Interviewer: What is the target, and what are we trying to improve?

Designer: The target is a Rap1a/Tai family immunity protein from Alphaproteobacteria, possibly shown as a single domain. Immunity proteins generally protect bacteria from toxins. The binder is a 69-residue miniprotein.

Interviewer: Here are the two starting chains, each numbered from its first residue.
Target sequence: MKKLALMLALAGGPAAAQMITANELYDICAQTTDVEVAECYAYATGAHEAFSDAGRLGGLDKYCPPREASNAEIPRLFGQYLRQNQNTADWGASTVIYLALLDAYPCQ
Starting binder: SVREELEELVERKEELREKLKDRKSPKVQQYIAIGDFKPAVESNASEETLREIKNLVRFLVRELEKEEA

This is the structural model for those sequences.
């Protein structure tokens, strides 16, 4: 399990994304401790923010959350996607979050 | 093929990650942290899924190459 200090390096562009799989993030997100809940939310929100910035810059396929969507839903959408796509368990967690958001928030 | 194109892009991204790993730009660090893509490339994922991943990696490589210059 990756440490909180490594996840905090996400603000500085952490290498941890290459060391954390979708299944490892799923295990973190399944915990109820304050630290792991915060780690889960921070990772998922950070990935979403990077993808949203990339979508605004163009060239990346976007997803379209409805106006009332909350970032707090992202861990749930990630977990739902992983349970339905267990073949992705050893893929990078941020990759699987991207696919989960594309699936959950198609642009009409 | 989509898988072959993705393999090339993933290798290029890994080169950029090593070259830029000490860059102090928060955006650069954010983009190199997005991954790991090798398991997906080596998987039996559908062409549609690989295409979505390819588009993501292509975008990341393009942005990182701007920072390399």
């Amino acid at each position: 399990m990756k440490k909180l200090a490594l996840m905090l390096a996400l603000a500085g562009g952490p290498a941890a994304a290459q060391m954390i799989t979708a299944n490892e993030l799923y295990d973190i997100c399944a915990q109820t401790t304050d630290v792991e809940v915060a780690e889960c939310y921070a990772y998922a929100t950070g990935a979403h923010e990077a993808f949203s910035d990339a979508g605004r810059l163009g060239g990346l396929d976007k997803y379209c959350p409805p106006r009332e969507a909350s970032n707090a839903e992202i861990p749930r959408l990630f977990g739902q996607y992983l349970r339905q796509n267990q073949n992705t368990a050893d893929w990078g967690a941020s990759t699987v979050i991207y696919l989960a958001l594309l699936d959950a928030y198609p642009c009409q | 093929s989509v898988r072959e194109e993705l393999e090339e892009l993933v290798e290029r991204k890994e080169e950029l990650r090593e070259k830029l790993k000490d860059r102090k730009s928060p955006k650069v660090q954010q983009y190199i942290a997005i991954g790991d893509f090798k398991p997906a490339v080596e998987s039996n994922a559908s062409e549609e899924t690989l295409r979505e991943i390819k588009n993501l990696v292509r975008f990341l490589v393009r942005e990182l190459e701007k920072e390399e210059a």

Interviewer: What does the site look like?

Designer: It mixes helices and loops. The target's W91, T95, Y98, L99 and L102 form one largely greasy stretch, A47, A50, F51 and A54 another, and G58, G59, L60 and D61 a loop at the edge. In the starting model, the binder's A40, S43, A45, T49 and I53 gather around W91, I34 reaches F51 and S94, and F59 covers the L60 edge. Everything said here about structure or binding is computed; nothing has been measured at the bench.

Interviewer: Trial 1 is R17L, on the binder's first helix. What does R17 do?

Designer: It has no steady contact with the target. Computed binding is about the same, so the running best stays as it is. L17 finds no steady contact either. The backbone hydrogen bond from the binder's G35 to the target's S94 disappears from the model, but a position this detached plausibly has little direct influence.

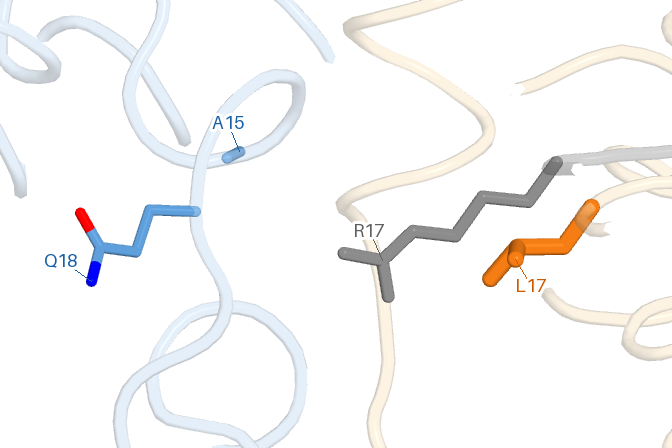
Close-up of R17L near the target's A15 and Q18, with the old side chain gray, the new one orange and the target's residues blue. Here and below, any dashes link polar atoms that lie close in one sampled model; the text goes by what most predictions agree on, which may be fewer bonds.

Interviewer: Trial 2 is A45M, in the loop before helix 4. What is there beforehand?

Designer: A45 rests against the target's W91. The substitution is strongly disfavored by the calculation, and A45 is kept. The model can't place M45 reliably, so its contacts can't be read. A long side chain may simply be too bulky beside W91.

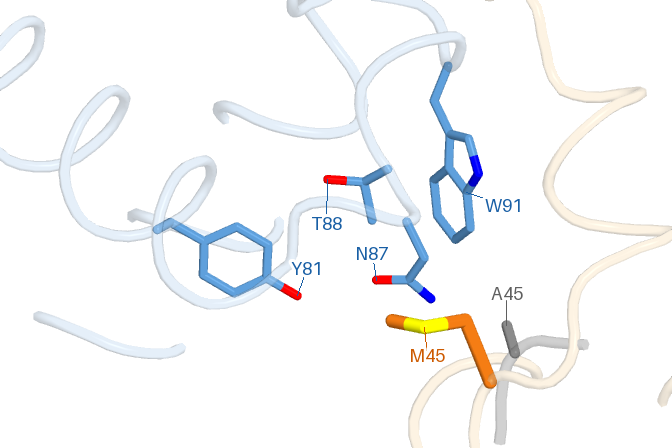
Close-up of A45M with the target's Y81, N87, T88 and W91.

Interviewer: Trial 3 is Y31L, on helix 2. Does the tyrosine matter?

Designer: In this model Y31 only grazes the target's A50 and L57. Even so, L31 is expected to be a weaker binder, and the running best keeps Y31. The new side chain's position is uncertain. Leucine lacks the tyrosine's ring and hydroxyl, which may be what is missed.

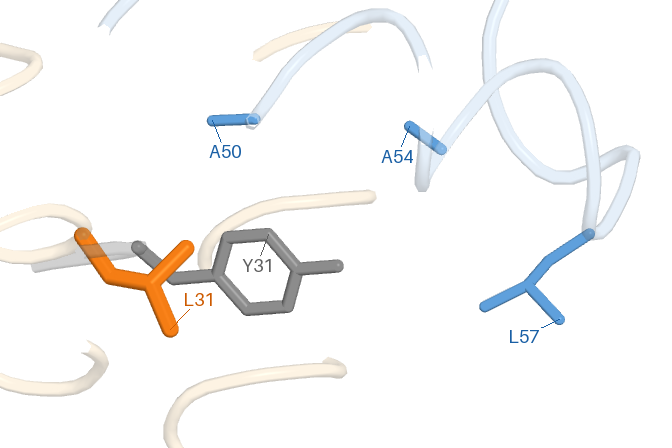
Close-up of Y31L with the target's A50, A54 and L57.

Interviewer: Trial 4 returns to position 45 with A45G, removing the side chain instead of enlarging it.

Designer: The starting point is again A45 against the target's W91. Predicted affinity is much lower, and alanine stays. G45 has no dependable placement in the model. Glycine gives up the methyl group that meets W91 and makes the loop more flexible, either of which could hurt.

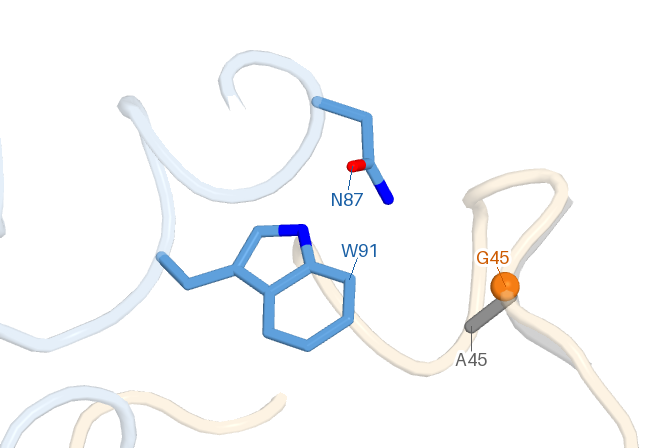
Close-up of A45G with the target's N87 and W91.

Interviewer: Trial 5 is P39A, at helix 3. What does the proline touch?

Designer: P39 lies against the target's D90 and W91. The calculation sees no real difference between the two versions, so P39 remains. A39 keeps both contacts, which fits the level result.

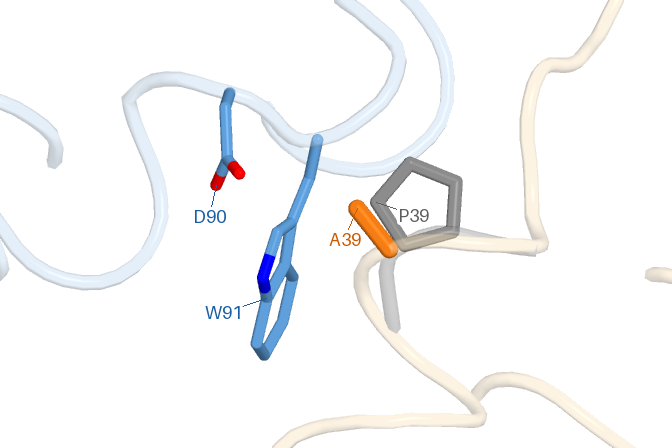
Close-up of P39A with the target's D90 and W91.

Interviewer: Trial 6 is E52K, a charge reversal on helix 4.

Designer: E52 packs against the target's L102. The lysine is predicted to strengthen binding by a large margin, so K52 enters the running best. It now reaches both L99 and L102, although the G35 backbone bond to S94 is lost. The target's acidic D61 is close by, so a positive charge probably suits this spot better than a negative one.

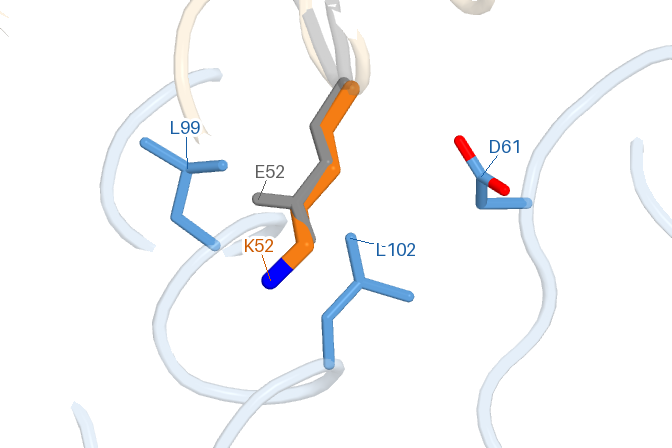
Close-up of E52K with the target's D61, L99 and L102.

Interviewer: Trial 7 is N55D, also on helix 4 and nearly the same size.

Designer: N55 hydrogen-bonds to the target's D61. Computed binding goes down, and N55 stays. D55 puts a second negative charge near D61, and repulsion is the likely cost. A new salt bridge from the binder's K27 to the target's D53 doesn't make up for it.

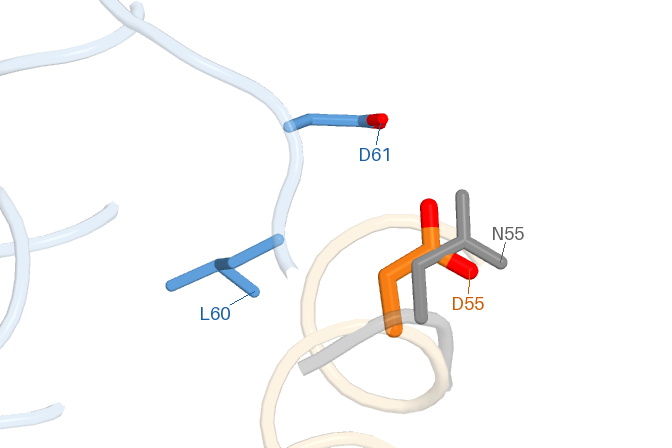
Close-up of N55D with the target's L60 and D61.

Interviewer: Trial 8 is F37L, on helix 3. Is one greasy side chain as good as another here?

Designer: F37 packs against the target's T95. With leucine, predicted affinity is lower, and the phenylalanine is retained. L37 hardly reaches T95, and nearby contacts from P39, T49 and I53 drop out too. The smaller, ringless side chain probably fills the space less well.

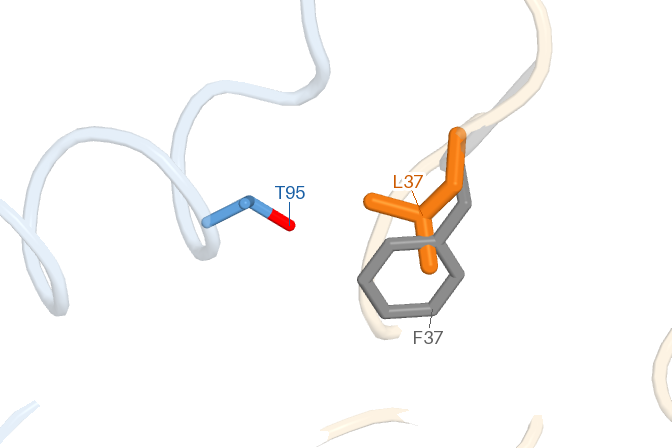
Close-up of F37L with the target's T95.

Interviewer: Trial 9 is F59E, near the end of helix 4. That swaps a large greasy residue for an acid.

Designer: F59 covers the target's A54, L57 and L60. The substitution is favored by the calculation, and E59 joins K52 in the running best. E59 touches G59 and L60 of the target. Elsewhere, K27 forms a salt bridge with D53, Y31 hydrogen-bonds to D53, and Q30 hydrogen-bonds to the backbone of G46. Those added polar contacts may explain the gain, though the model doesn't show how E59 would bring them about.

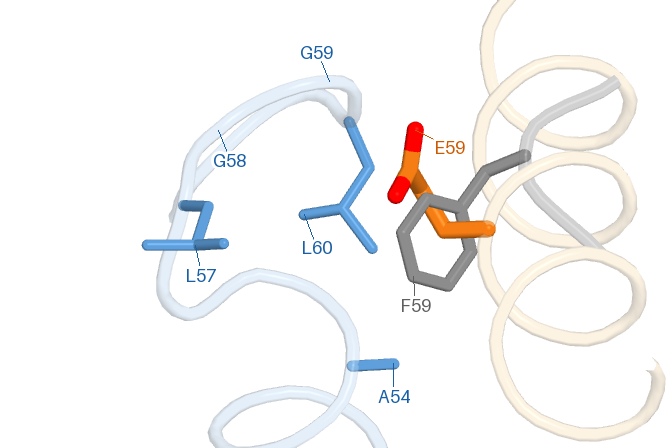
Close-up of F59E with the target's A54, L57, G58, G59 and L60.

Interviewer: Trial 10 is F37I, a second aliphatic choice at position 37.

Designer: F37 is still packed on the target's T95. Isoleucine is predicted to weaken binding severely, so F37 stays. Yet I37 also packs on T95, so that contact can't account for the drop. What leucine and isoleucine share is the absence of an aromatic ring, which may be what this position needs.

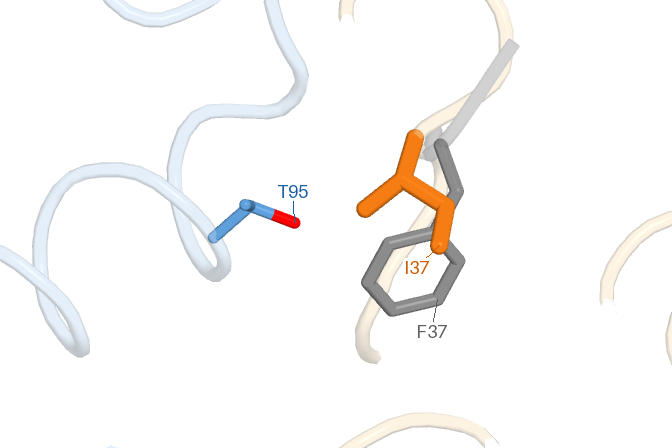
Close-up of F37I with the target's T95.

Interviewer: Trial 11 is R51Q, on helix 4. What is the arginine's job?

Designer: R51 forms a salt bridge with the target's D61. Glutamine is expected to be a weaker binder, and R51 is kept. Q51 only just reaches D61, and being neutral it can't replace the salt bridge, which is the simplest reading of the loss.

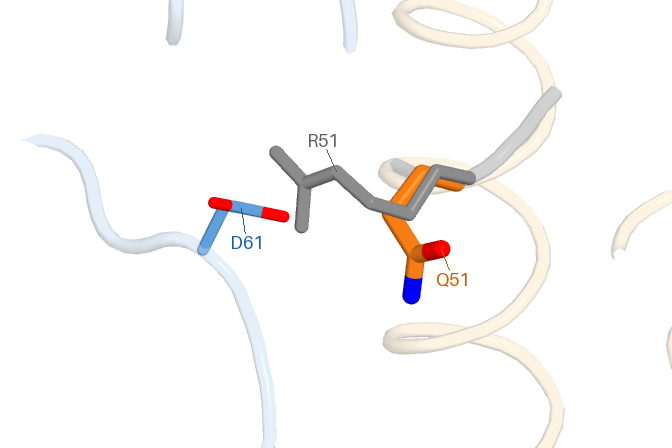
Close-up of R51Q with the target's D61.

Interviewer: Trial 12 is K13E, back on helix 1.

Designer: K13 makes no steady contact with the target. Still, computed binding goes down, and the lysine stays. E13 makes no steady contact either, but the model loses the backbone bonds from G35 to S94 and from D36 to G92, along with F37's packing on T95. How a change at position 13 would cause that isn't clear from the contacts.

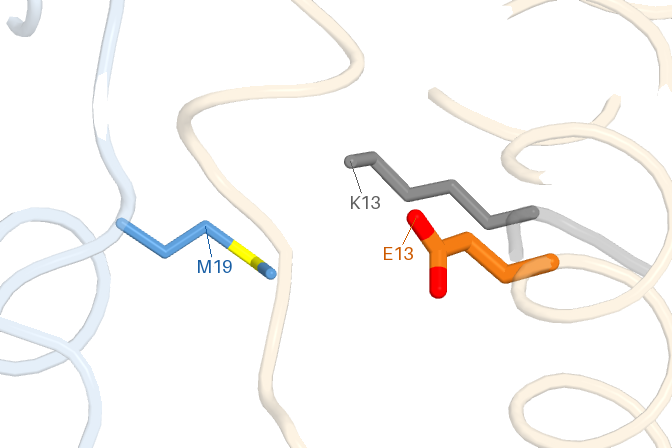
Close-up of K13E with the target's M19.

Interviewer: Trial 13 is I53F, in the middle of helix 4. Would a ring help there?

Designer: I53 packs on the target's T95, within the greasy stretch that includes W91 and L99. Phenylalanine is strongly disfavored by the calculation, and I53 remains. F53 can't be placed with any assurance. The space may be too tight for the larger side chain.

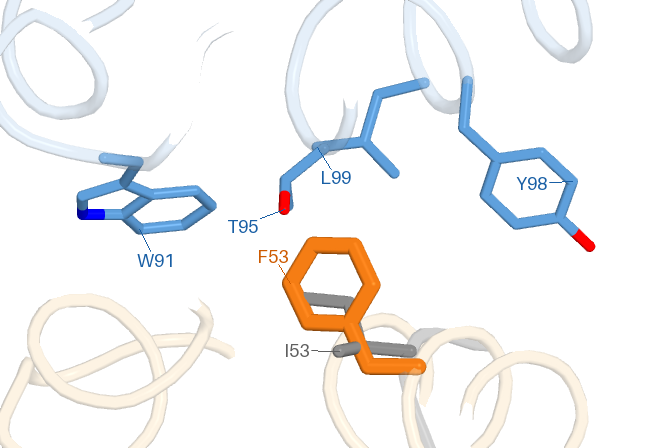
Close-up of I53F with the target's W91, T95, Y98 and L99.

Interviewer: Trial 14 is A33V, a modest increase in size at the end of helix 2.

Designer: A33 sits against the target's A15. Valine is predicted to weaken binding, so the alanine stays. V33 loses A15 and makes only marginal contact with M19, Y43 and S94. Its extra bulk probably fits poorly.

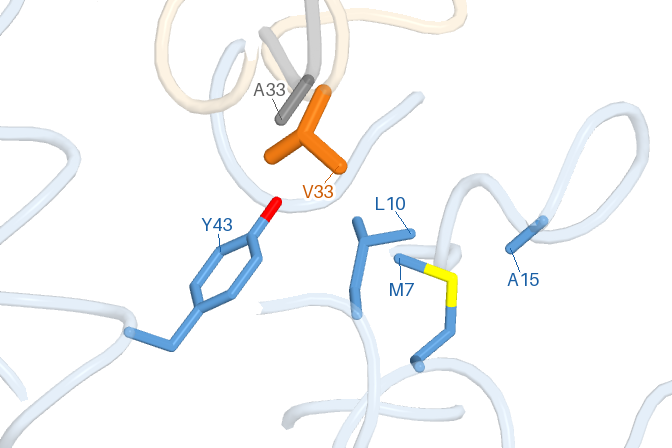
Close-up of A33V with the target's M7, L10, A15 and Y43.

Interviewer: Trial 15 is I34L, in the loop after helix 2. The two side chains have the same atoms in a different arrangement.

Designer: I34 packs on the target's A50, F51 and S94. Leucine is expected to be a stronger binder, and L34 joins K52 and E59 in the running best. It trades S94 for A47 while holding A50 and F51, so its shape may suit this greasy patch better. Y31 also gains a hydrogen bond to the backbone of A54. A33 loses A15 here, so that contact doesn't seem essential.

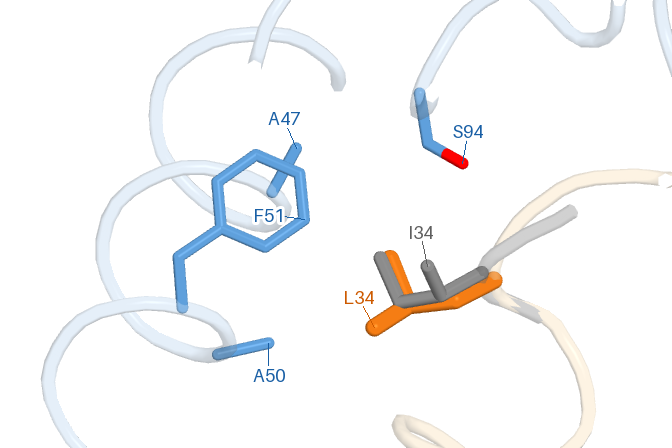
Close-up of I34L with the target's A47, A50, F51 and S94.

Interviewer: Trial 16 is A40Q, on helix 3 beside W91.

Designer: A40 packs on the target's W91. Predicted affinity is far lower with glutamine, and A40 is retained. Q40 keeps W91 and even adds a hydrogen bond to T95, but Y31 loses its contacts with A54 and T49 loses L99. A larger, polar side chain may disturb this close packing more than its new bond repays.

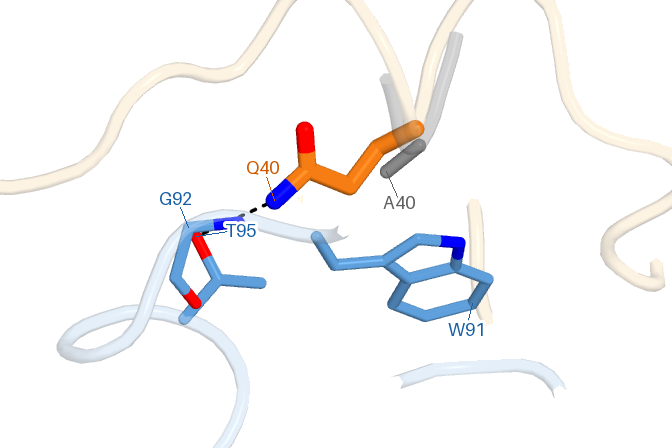
Close-up of A40Q with the target's W91, G92 and T95.

Interviewer: With all the trials told, which design comes out best?

Designer: The one carrying I34L/E52K/F59E, which is predicted to bind far more strongly than the start. Its modelled interface also shows E63 in a salt bridge with the target's R56, and K52 lying against D61 as well as L99 and L102.
Final binder: SVREELEELVERKEELREKLKDRKSPKVQQYIALGDFKPAVESNASEETLRKIKNLVRELVRELEKEEA

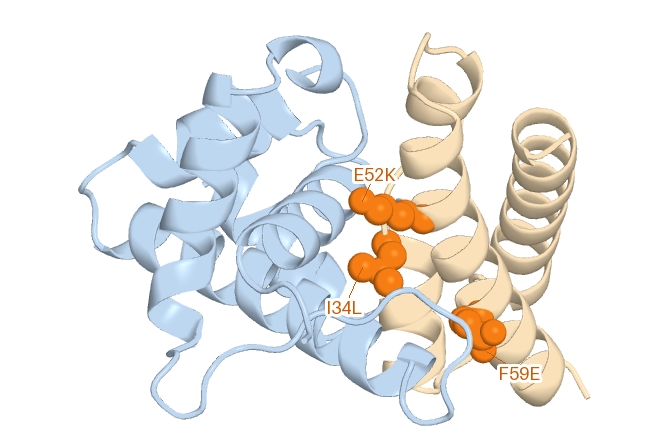
The whole final complex, with the target pale blue, the binder pale orange and the side chains changed by I34L, E52K and F59E as orange spheres.

Interviewer: So what does this target want from a binder?

Designer: Around the target's W91, the predictions favor small side chains: alanine at 40 and 45. Glutamine fails at 40, and both methionine and glycine fail at 45, so neither more bulk nor none at all is the answer. Next to that, facing T95 and L99, they favor phenylalanine at 37 over leucine or isoleucine, and isoleucine at 53 over phenylalanine. Leucine at 34 suits the patch formed by A47, A50 and F51.

Interviewer: And the charged edge?

Designer: Near the target's D61, the predictions favor arginine at 51, lysine at 52 and a neutral hydrogen-bonding asparagine at 55; avoid placing acids there. Tyrosine at 31 is worth keeping, since it can reach D53 and A54. Glutamate beats phenylalanine at 59, for reasons that remain uncertain. Position 33 favors alanine over valine, while 39 accepts proline or alanine. Lastly, lack of contact doesn't guarantee freedom: R17L changes little, but K13E is predicted to cost affinity.